The starting design is a 90-residue minibinder against corrinoid adenosyltransferase. All structures and outcomes here are computed, and none has been confirmed by experiment.

Target sequence: MVKIYTRGGDDGTTGLWYGGRVEKSGARPEAYGSVDEAGAALGLCRAAAKEDPELHDDLLRLQGELFVAGAQLATAPEAAERLDEGVSRVTEAMVERLEEDIDRYMDRVDLPPKFVIPGGTDLSARLDLARTAMRRAERRVVALKLAGELEDETVLRFVNRASDFLFAAARYADEPEPELFEGRG

Starting binder: MEEFIEEFKEIVDEFENATTHQELMMTYMRLKKLARQYKEDTDDGENKEFFEKLEEALKKYSVDLDDPEQRENLVNELREIVDDFEEEQS

This is the structural model for those sequences.
């Protein structure tokens, strides 16, 4: 195993796992950096979900899976063979579990026909914020794909499904009759 | 089935006309939920296959919803599936 670590990033570059250096403002650091930010936002959600053990545990699992996604995104493309499934490589099983989670939470809530104003509960507000952070992370992973630097698109599907999960969880955690932008007819 | 088709078409119109990301996600999730619920409630194999086609189309485009061209492709595919089903019924 060959690793090239940064020397603190003084030259505006950073190292990748297993070698290589890239610009700190480049597409890859933006991707794994924004995944890190989304993980922190999930921490706020989980802290507010302690009295909902099922949601708490789902959020904790998602945070761990985001760590896996971040590790994968921080790995040099030529070193993709060294990724360890479920540790530093996102798997299709992780995506499928999120799809099952989405369906589970959606079955518990009726979706209003119009725009929901975030802030109905403390937990739902945090979930909506985490959702937007996850969507930002997704855009940065898309940028890697468009630059030809994303060899395994499973991580993109995972981040996409994670934002869908946070949408469903936010609606589940919201007040029964949420405030709607255009009001109720 | 007429109730499903009427409601589904209405939500597809709302999805096509969505102007914000939340509206887009809300209508997308409503389409997924409606198709899944009817698929789970039916014992008719032809109807089940129809709902599965709708679910497959929705899953196919799930990553691409921020792309206007891909949103248009999803709308066209959903309408084509519904139209084909309706023609088989007449």
């Amino acid at each position: 195993m060959v690793k090239i670590y940064t020397r603190g990033g003084d030259d505006g570059t950073t190292g990748l796992w297993y070698g290589g250096r890239v610009e700190k403002s480049g597409a890859r650091p933006e991707a794994y950096g924004s995944v890190d930010e989304a993980g922190a936002a999930l921490g706020l959600c989980r802290a507010a979900a302690k009295e909902d053990p099922e949601l708490h545990d789902d959020l904790l699992r998602l945070q761990g899976e985001l760590f896996v996604a971040g590790a994968q995104l921080a790995t040099a493309p030529e070193a993709a063979e060294r990724l360890d499934e479920g540790v530093s490589r996102v798997t299709e099983a992780m995506v499928e579990r999120l799809e099952e989670d989405i369906d589970r939470y959606m079955d518990r809530v009726d979706l209003p026909p119009k725009f929901v104003i975030p802030g109905g509960t403390d937990l739902s507000a945090r979930l909506d914020l985490a959702r937007t952070a996850m969507r930002r992370a997704e855009r940065r992973v898309v940028a890697l794909k468009l630059a030809g630097e994303l060899e395994d698109e499973t991580v993109l599907r995972f981040v996409n499904r994670a934002s869908d999960f946070l949408f469903a969880a936010a609606r589940y955690a919201d007040e029964p009759e949420p405030e709607l932008f255009e009001g109720r007819g | 089935m007429e109730e499903f088709i009427e409601e589904f078409k209405e939500i597809v119109d709302e999805f096509e006309n969505a102007t914000t990301h939340q509206e887009l996600m809300m209508t997308y999730m409503r389409l997924k939920k409606l198709a899944r619920q009817y698929k789970e409630d039916t014992d008719d194999g032809e109807n089940k296959e129809f709902f599965e086609k709708l679910e497959e189309a929705l899953k196919k485009y799930s990553v691409d919803l921020d792309d206007p061209e891909q949103r248009e492709n999803l709308v066209n595919e959903l309408r084509e599936i519904v139209d084909d089903f309706e023609e088989e019924q007449s």

The binder docks mainly through helix 2. Its M25, M26 and M29 cover a hydrophobic target patch that includes I102, M106, L111, V116 and F167, with polar contacts from H21, Q22, K33 and R36 around them. K59 in helix 3 and the following loop extend the interface. Residues numbered 99 and above always belong to the target, and lower numbers to the binder. Each mutant is made from, and compared with, the best design so far, called the reference.

## Mutant 1

Q: Is the predicted effect of E14Q/S62T on affinity enhancing, neutral or detrimental?

A: Neutral. E14, in helix 1, only grazes target P113, and Q14 has no lasting contact. In the loop, S62 hydrogen bonds to target R161, whereas T62 merely brushes E138, N160 and R161. That hydrogen bond appears dispensable, and the starting design remains the reference.

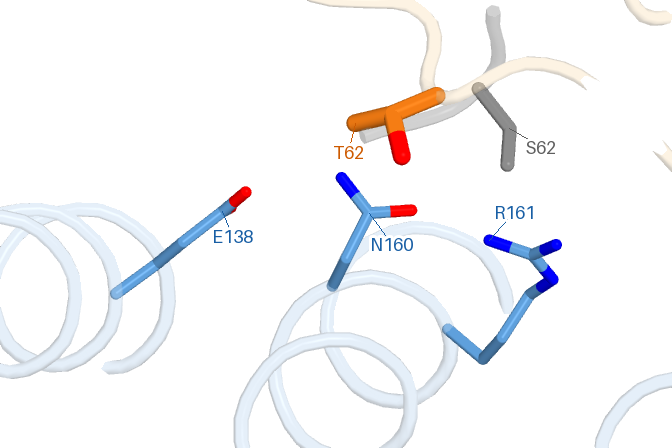
S62T beside target E138, N160 and R161, with the old side chain gray, the new one orange and target residues blue. In every panel, a dashed line is a polar contact in that particular model; the text goes by what most predictions agree on, which may be fewer bonds.

## Mutant 2

Q: Is S62A predicted to bind less well than the reference?

A: No, comparable binding is predicted. Alanine has no hydroxyl to offer target R161 and lies only lightly against it and N160. This single substitution supports the view that the serine's hydrogen bond adds little. S62 stays.

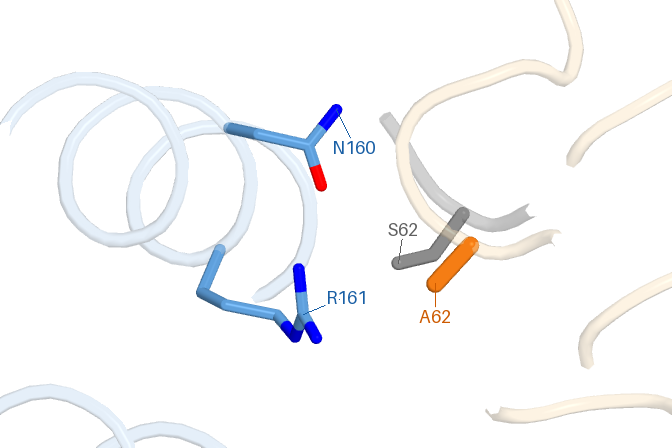
S62A with target N160 and R161.

## Mutant 3

Q: Is K33L/D66E predicted to bind better or worse than the reference?

A: Worse. K33, in helix 2, hydrogen bonds to the backbone of target M106 and V109 and forms a salt bridge with D110, none of which a leucine side chain can do. Loop residue D66 pairs with target R135, and glutamate keeps its charge but lengthens its reach. K33L is the likelier culprit, though it is not tested alone and the mutant has no reliable pose. Neither substitution is kept.

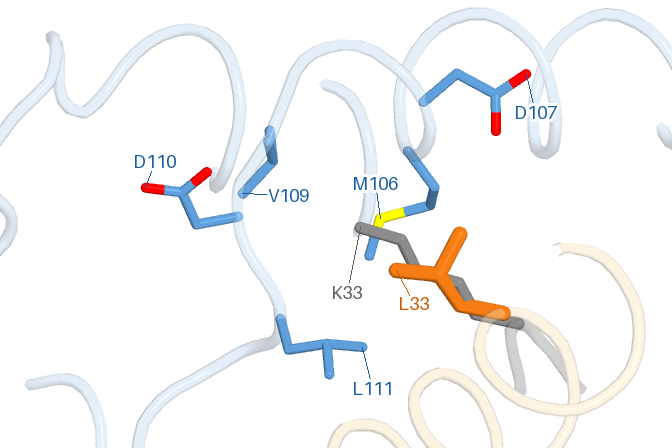
K33L with target M106, D107, V109, D110 and L111.

## Mutant 4

Q: How would you classify the predicted effect of M25L/K59E on affinity?

A: Detrimental. M25 rests on target F167, where branched leucine may fit differently. K59 pairs with target E99, so glutamate would replace attraction with repulsion. Either could explain the decline, and the modelled placement is too uncertain to decide. The pair is dropped.

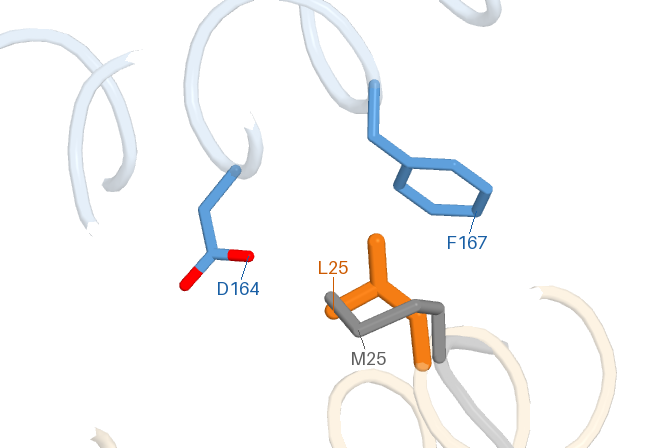
M25L with target D164 and F167.

## Mutant 5

Q: Would you expect R36Q/K59L to bind more weakly than the reference?

A: Yes, weaker binding is expected. R36 lies against target D103 and forms a salt bridge with it, while K59 pairs with E99. Both replacements are uncharged, and no dependable pose emerges. This acidic part of the target probably needs positive partners, although the two losses cannot be separated. The reference is unchanged.

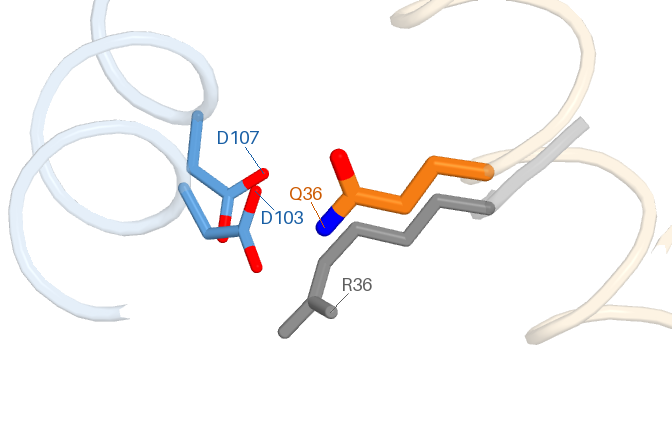
R36Q with target D103 and D107.

## Mutant 6

Q: Should T20E/K33E bind better or worse than the reference, according to prediction?

A: Much worse. T20, in the loop before helix 2, hardly reaches target F115. K33E, however, puts a negative charge where lysine meets two backbone carbonyls and target D110. Repulsion there is a plausible cause, but the mutant cannot be placed with confidence and T20E may contribute. Both are discarded.

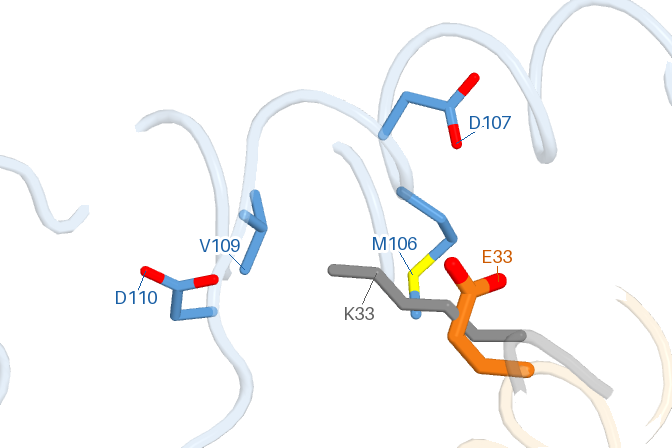
K33E with target M106, D107, V109 and D110.

## Mutant 7

Q: Classify the computed effect of E14M/R30M on affinity: enhancing, neutral or detrimental?

A: Neutral. M14 settles against target P113, which E14 only skims. In helix 2, R30 touches both L111 and P113, while M30 keeps just L111. Binder E23 also gains contact with F115, and Q22 loses its packing against V116. The gains and losses seem to cancel, and position 30 apparently does not need its charge. The reference stands.

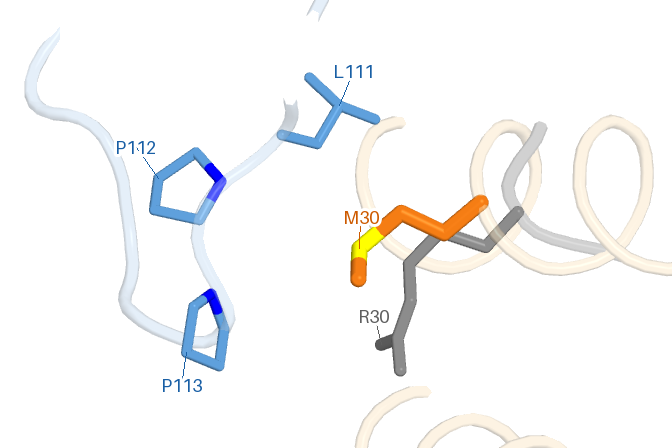
R30M with target L111, P112 and P113.

## Mutant 8

Q: Is K33E/K59R expected to bind less well than the reference?

A: Yes, far weaker binding is predicted, and the pose is uncertain. Arginine at 59 retains a charge suited to target E99, whereas glutamate at 33 cannot replace lysine's bonds to M106, V109 and D110. Two large drops now share K33E, which points to that charge reversal, though it never appears alone. Neither substitution carries forward.

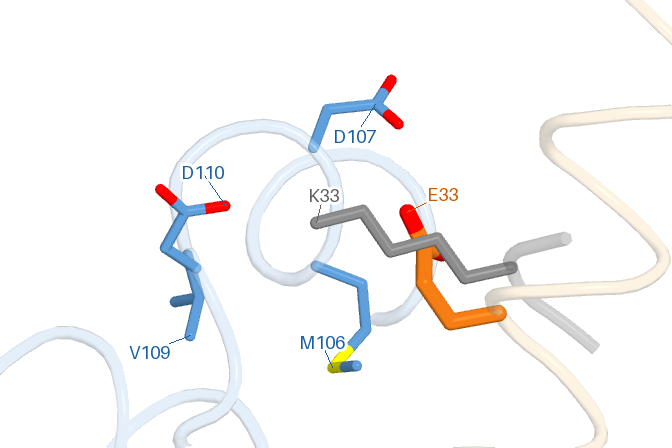
K33E beside target M106, D107, V109 and D110.

## Mutant 9

Q: Is V63I predicted to bind better or worse than the reference?

A: Neither; about the same. Loop residue V63 sits against target R157 and N160. The slightly larger isoleucine keeps N160 and exchanges R157 for L156, apparently shifting the contact without improving it. V63 stays.

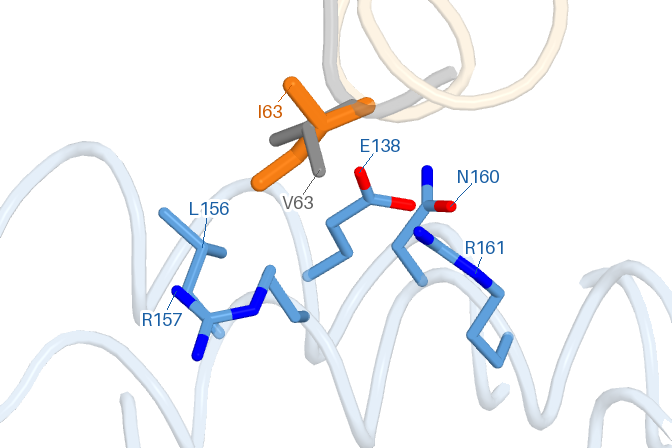
V63I with target E138, L156, R157, N160 and R161.

## Mutant 10

Q: Is the predicted effect of H21E/E55R on affinity enhancing, neutral or detrimental?

A: Strongly enhancing. H21, at the start of helix 2, lies against target R135 and hydrogen bonds to it. E21 keeps the packing and forms salt bridges with both R131 and R135, as suits a carboxylate between arginines. Position 55, in helix 3, makes no stable target contact with either side chain.

Elsewhere, binder K32 gains a salt bridge with D103, E23 meets F115, and K59 gains a backbone hydrogen bond with R161. R30 leaves P113, and D66 loses R135. H21E offers the more direct explanation, but E55R could help by making the binder less negative. This mutant becomes the reference.

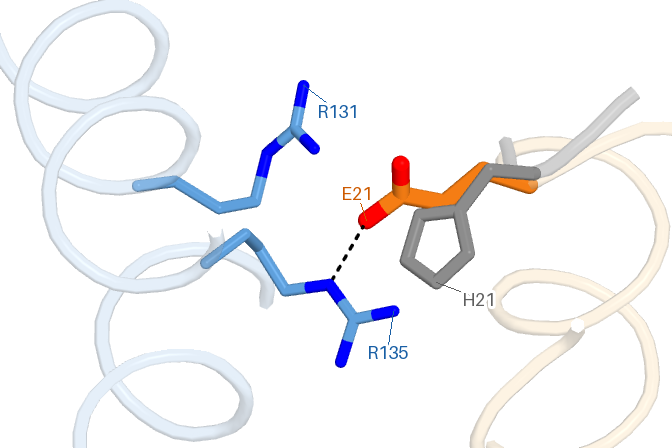
H21E with target R131 and R135.

## Mutant 11

Q: Would you expect T19E to bind more weakly than the reference?

A: No, similar binding is expected. Neither threonine nor glutamate at this loop position holds a contact with the target. Binder R30 regains P113, with no evident benefit. The substitution is not adopted here.

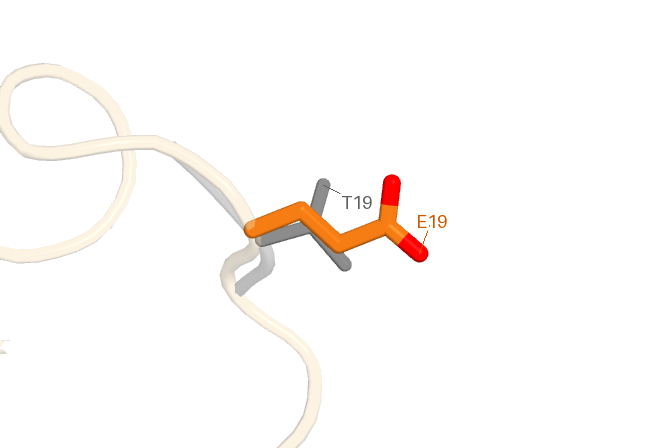
T19E, with no target residue close enough to be drawn.

## Mutant 12

Q: Does the prediction have E21K/E23A binding better or worse than the reference?

A: Far worse, with no trustworthy pose. Lysine at 21 would face target R131 and R135 with a like charge, in place of the glutamate's salt bridges. Alanine at 23 removes most of a side chain that rests on F115. Repulsion at 21 fits the earlier result, although E23A may share responsibility. Both glutamates stay.

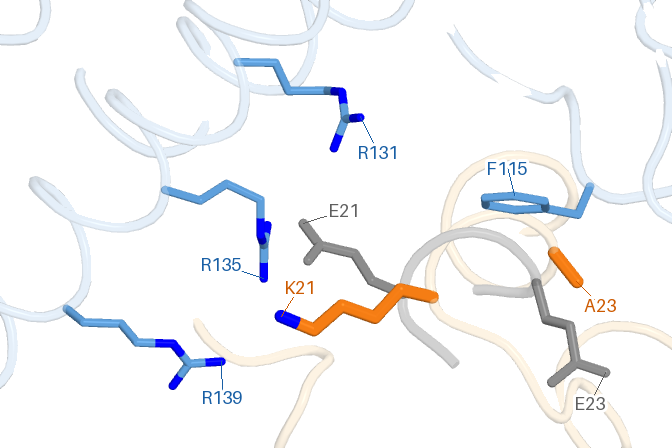
E21K and E23A with target F115, R131, R135 and R139.

## Mutant 13

Q: How would you classify the predicted effect of K32R on affinity?

A: Enhancing. K32, in helix 2, forms a salt bridge with target D103, while R32 bridges both D103 and E99. Arginine's broad guanidinium group probably suits these acids, which lie one helical turn apart. Binder K59 also gains a salt bridge with D103, and R30 a hydrogen bond to the P112 backbone. K32R joins the reference.

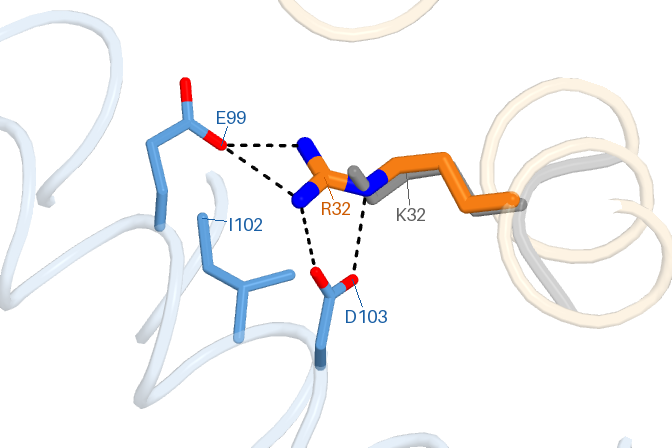
K32R with target E99, I102 and D103.

## Mutant 14

Q: Is T19E/M25Q predicted to bind less well than the reference?

A: No; better binding is predicted. Position 19 again stays clear of the target. M25 lies against target D164 and F167. Q25 keeps F167, packs against R131, and hydrogen bonds to R131, D164 and the S163 backbone. An amide can both donate and accept hydrogen bonds, which seems to suit this polar rim of the hydrophobic patch.

Binder E21 gains a salt bridge with R139 and Y28 meets D164. Against that, Q22 and M26 lose packing on V116, M29 leaves I102, and R32 approaches the like-charged R161. Since T19E alone was neutral on the previous reference, M25Q probably supplies the gain. Both enter the reference.

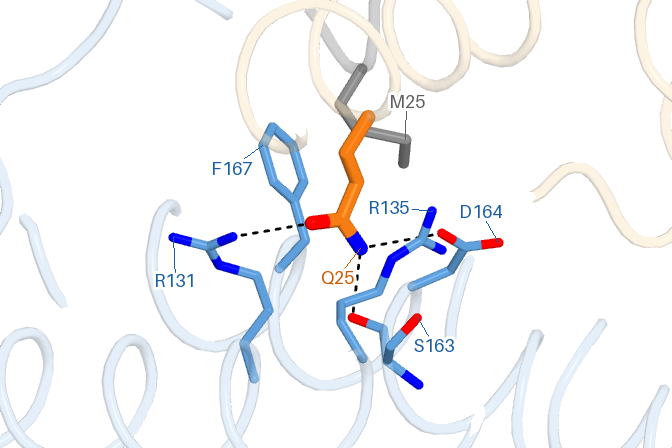
M25Q with target R131, R135, S163, D164 and F167.

## Mutant 15

Q: Is Q22F/M26Y predicted to bind better or worse than the reference?

A: Neither; the two are about level. Q22 rests on target F115 and hydrogen bonds to the V116 backbone, whereas F22 lies against R131 and F167. Y26 keeps methionine's contacts with F115 and F167, adds L111, K114 and V116, and hydrogen bonds to the backbone of P112 and K114. Binder R30 gains P113, while D66 loses R139. The lost interactions may offset the new ones, but the contacts do not clearly explain the tie. The reference is retained.

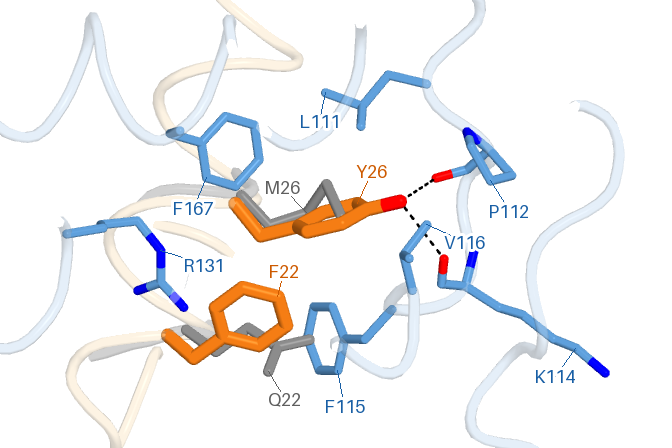
M26Y and Q22F with target L111, P112, K114, F115, V116, R131 and F167.

## Mutant 16

Q: Classify the computed effect of Q25H/M29K on affinity: enhancing, neutral or detrimental?

A: Severely detrimental. Histidine's rigid ring may be unable to reproduce the hydrogen bonds from Q25 to target R131, S163 and D164. M29 nestles against M106, D164 and F167, so lysine would bring a charge into a largely hydrophobic site, even with D164 nearby. Without a credible pose, the cost cannot be divided between them. Both are rejected.

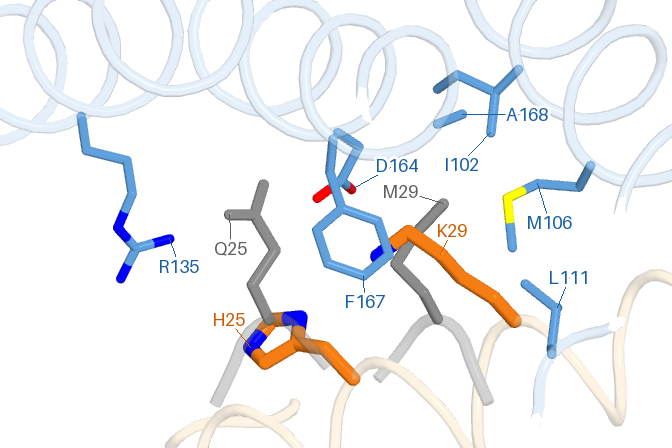
M29K and Q25H with target I102, M106, L111, R135, D164, F167 and A168.

## Mutant 17

Q: Would you expect Q22S/R32Y to bind more weakly than the reference?

A: Yes, much weaker binding is expected. The short S22 gives up glutamine's contacts with target F115 and V116 and only grazes R131. R32 forms salt bridges with E99 and D103, hydrogen bonds to the E99 backbone and lies against I102; Y32 offers just a hydrogen bond to D103. Binder Y28 also loses D164, and K59 loses its E99 packing and its backbone bond with R161. Relieving the like-charge contact between R32 and R161 evidently does not compensate. Either substitution may contribute, and neither is kept.

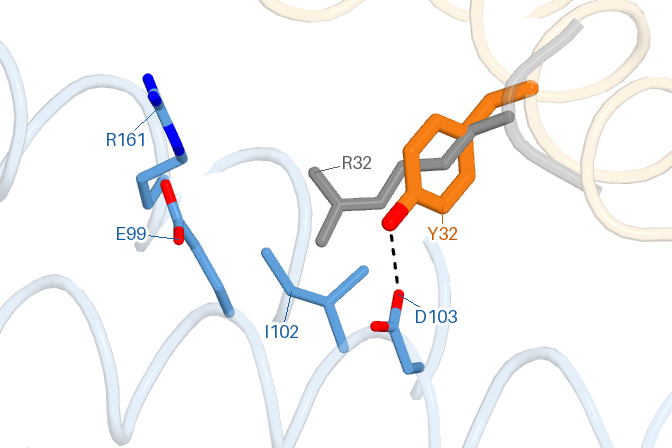
R32Y with target E99, I102, D103 and R161.

## The resulting design

The best design is mutant 14, which carries T19E/H21E/M25Q/K32R/E55R. It is predicted to bind far better than the start, with a confidently modelled interface.

Final binder: MEEFIEEFKEIVDEFENAETEQELQMTYMRLRKLARQYKEDTDDGENKEFFEKLREALKKYSVDLDDPEQRENLVNELREIVDDFEEEQS

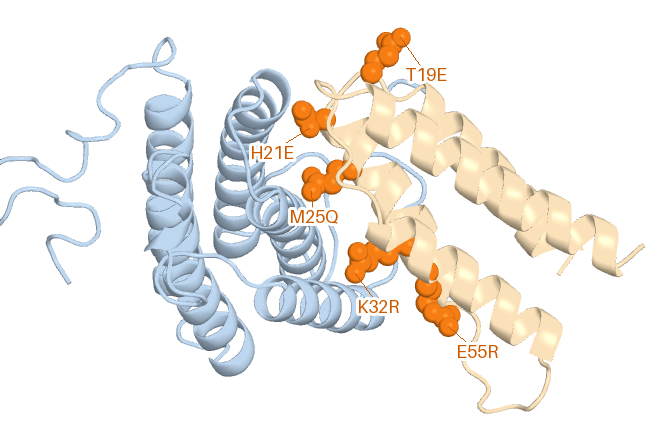
The whole final complex, with the target pale blue, the binder pale orange and side chains that differ from the start as orange spheres.

## What this target wants

The predictions favor a binder whose helix 2 matches the target's charges on either side of a hydrophobic center. At one end, they favor glutamate at 21, which finally pairs with target R135 and R139. At the other, they favor arginine at 32 between E99 and D103, supported by positive side chains at 36 and 59, and lysine at 33 against the backbone of M106 and V109. In the middle, methionines at 26 and 29 cover F115, M106 and F167, while glutamine at 25 combines packing with hydrogen bonds to R131, S163 and D164. Glutamine at 22 reaches F115 and V116.

Positions 14, 19, 30, 62 and 63 tolerate the substitutions tried, as do 22 and 26 when made aromatic together, but without a clear predicted gain. The predictions argue against a positive charge at 21, a charge at 29, and removing the positive charges at 32, 33, 36 or 59, especially reversing that at 33. These warnings all come from paired substitutions, so each position's share remains an inference.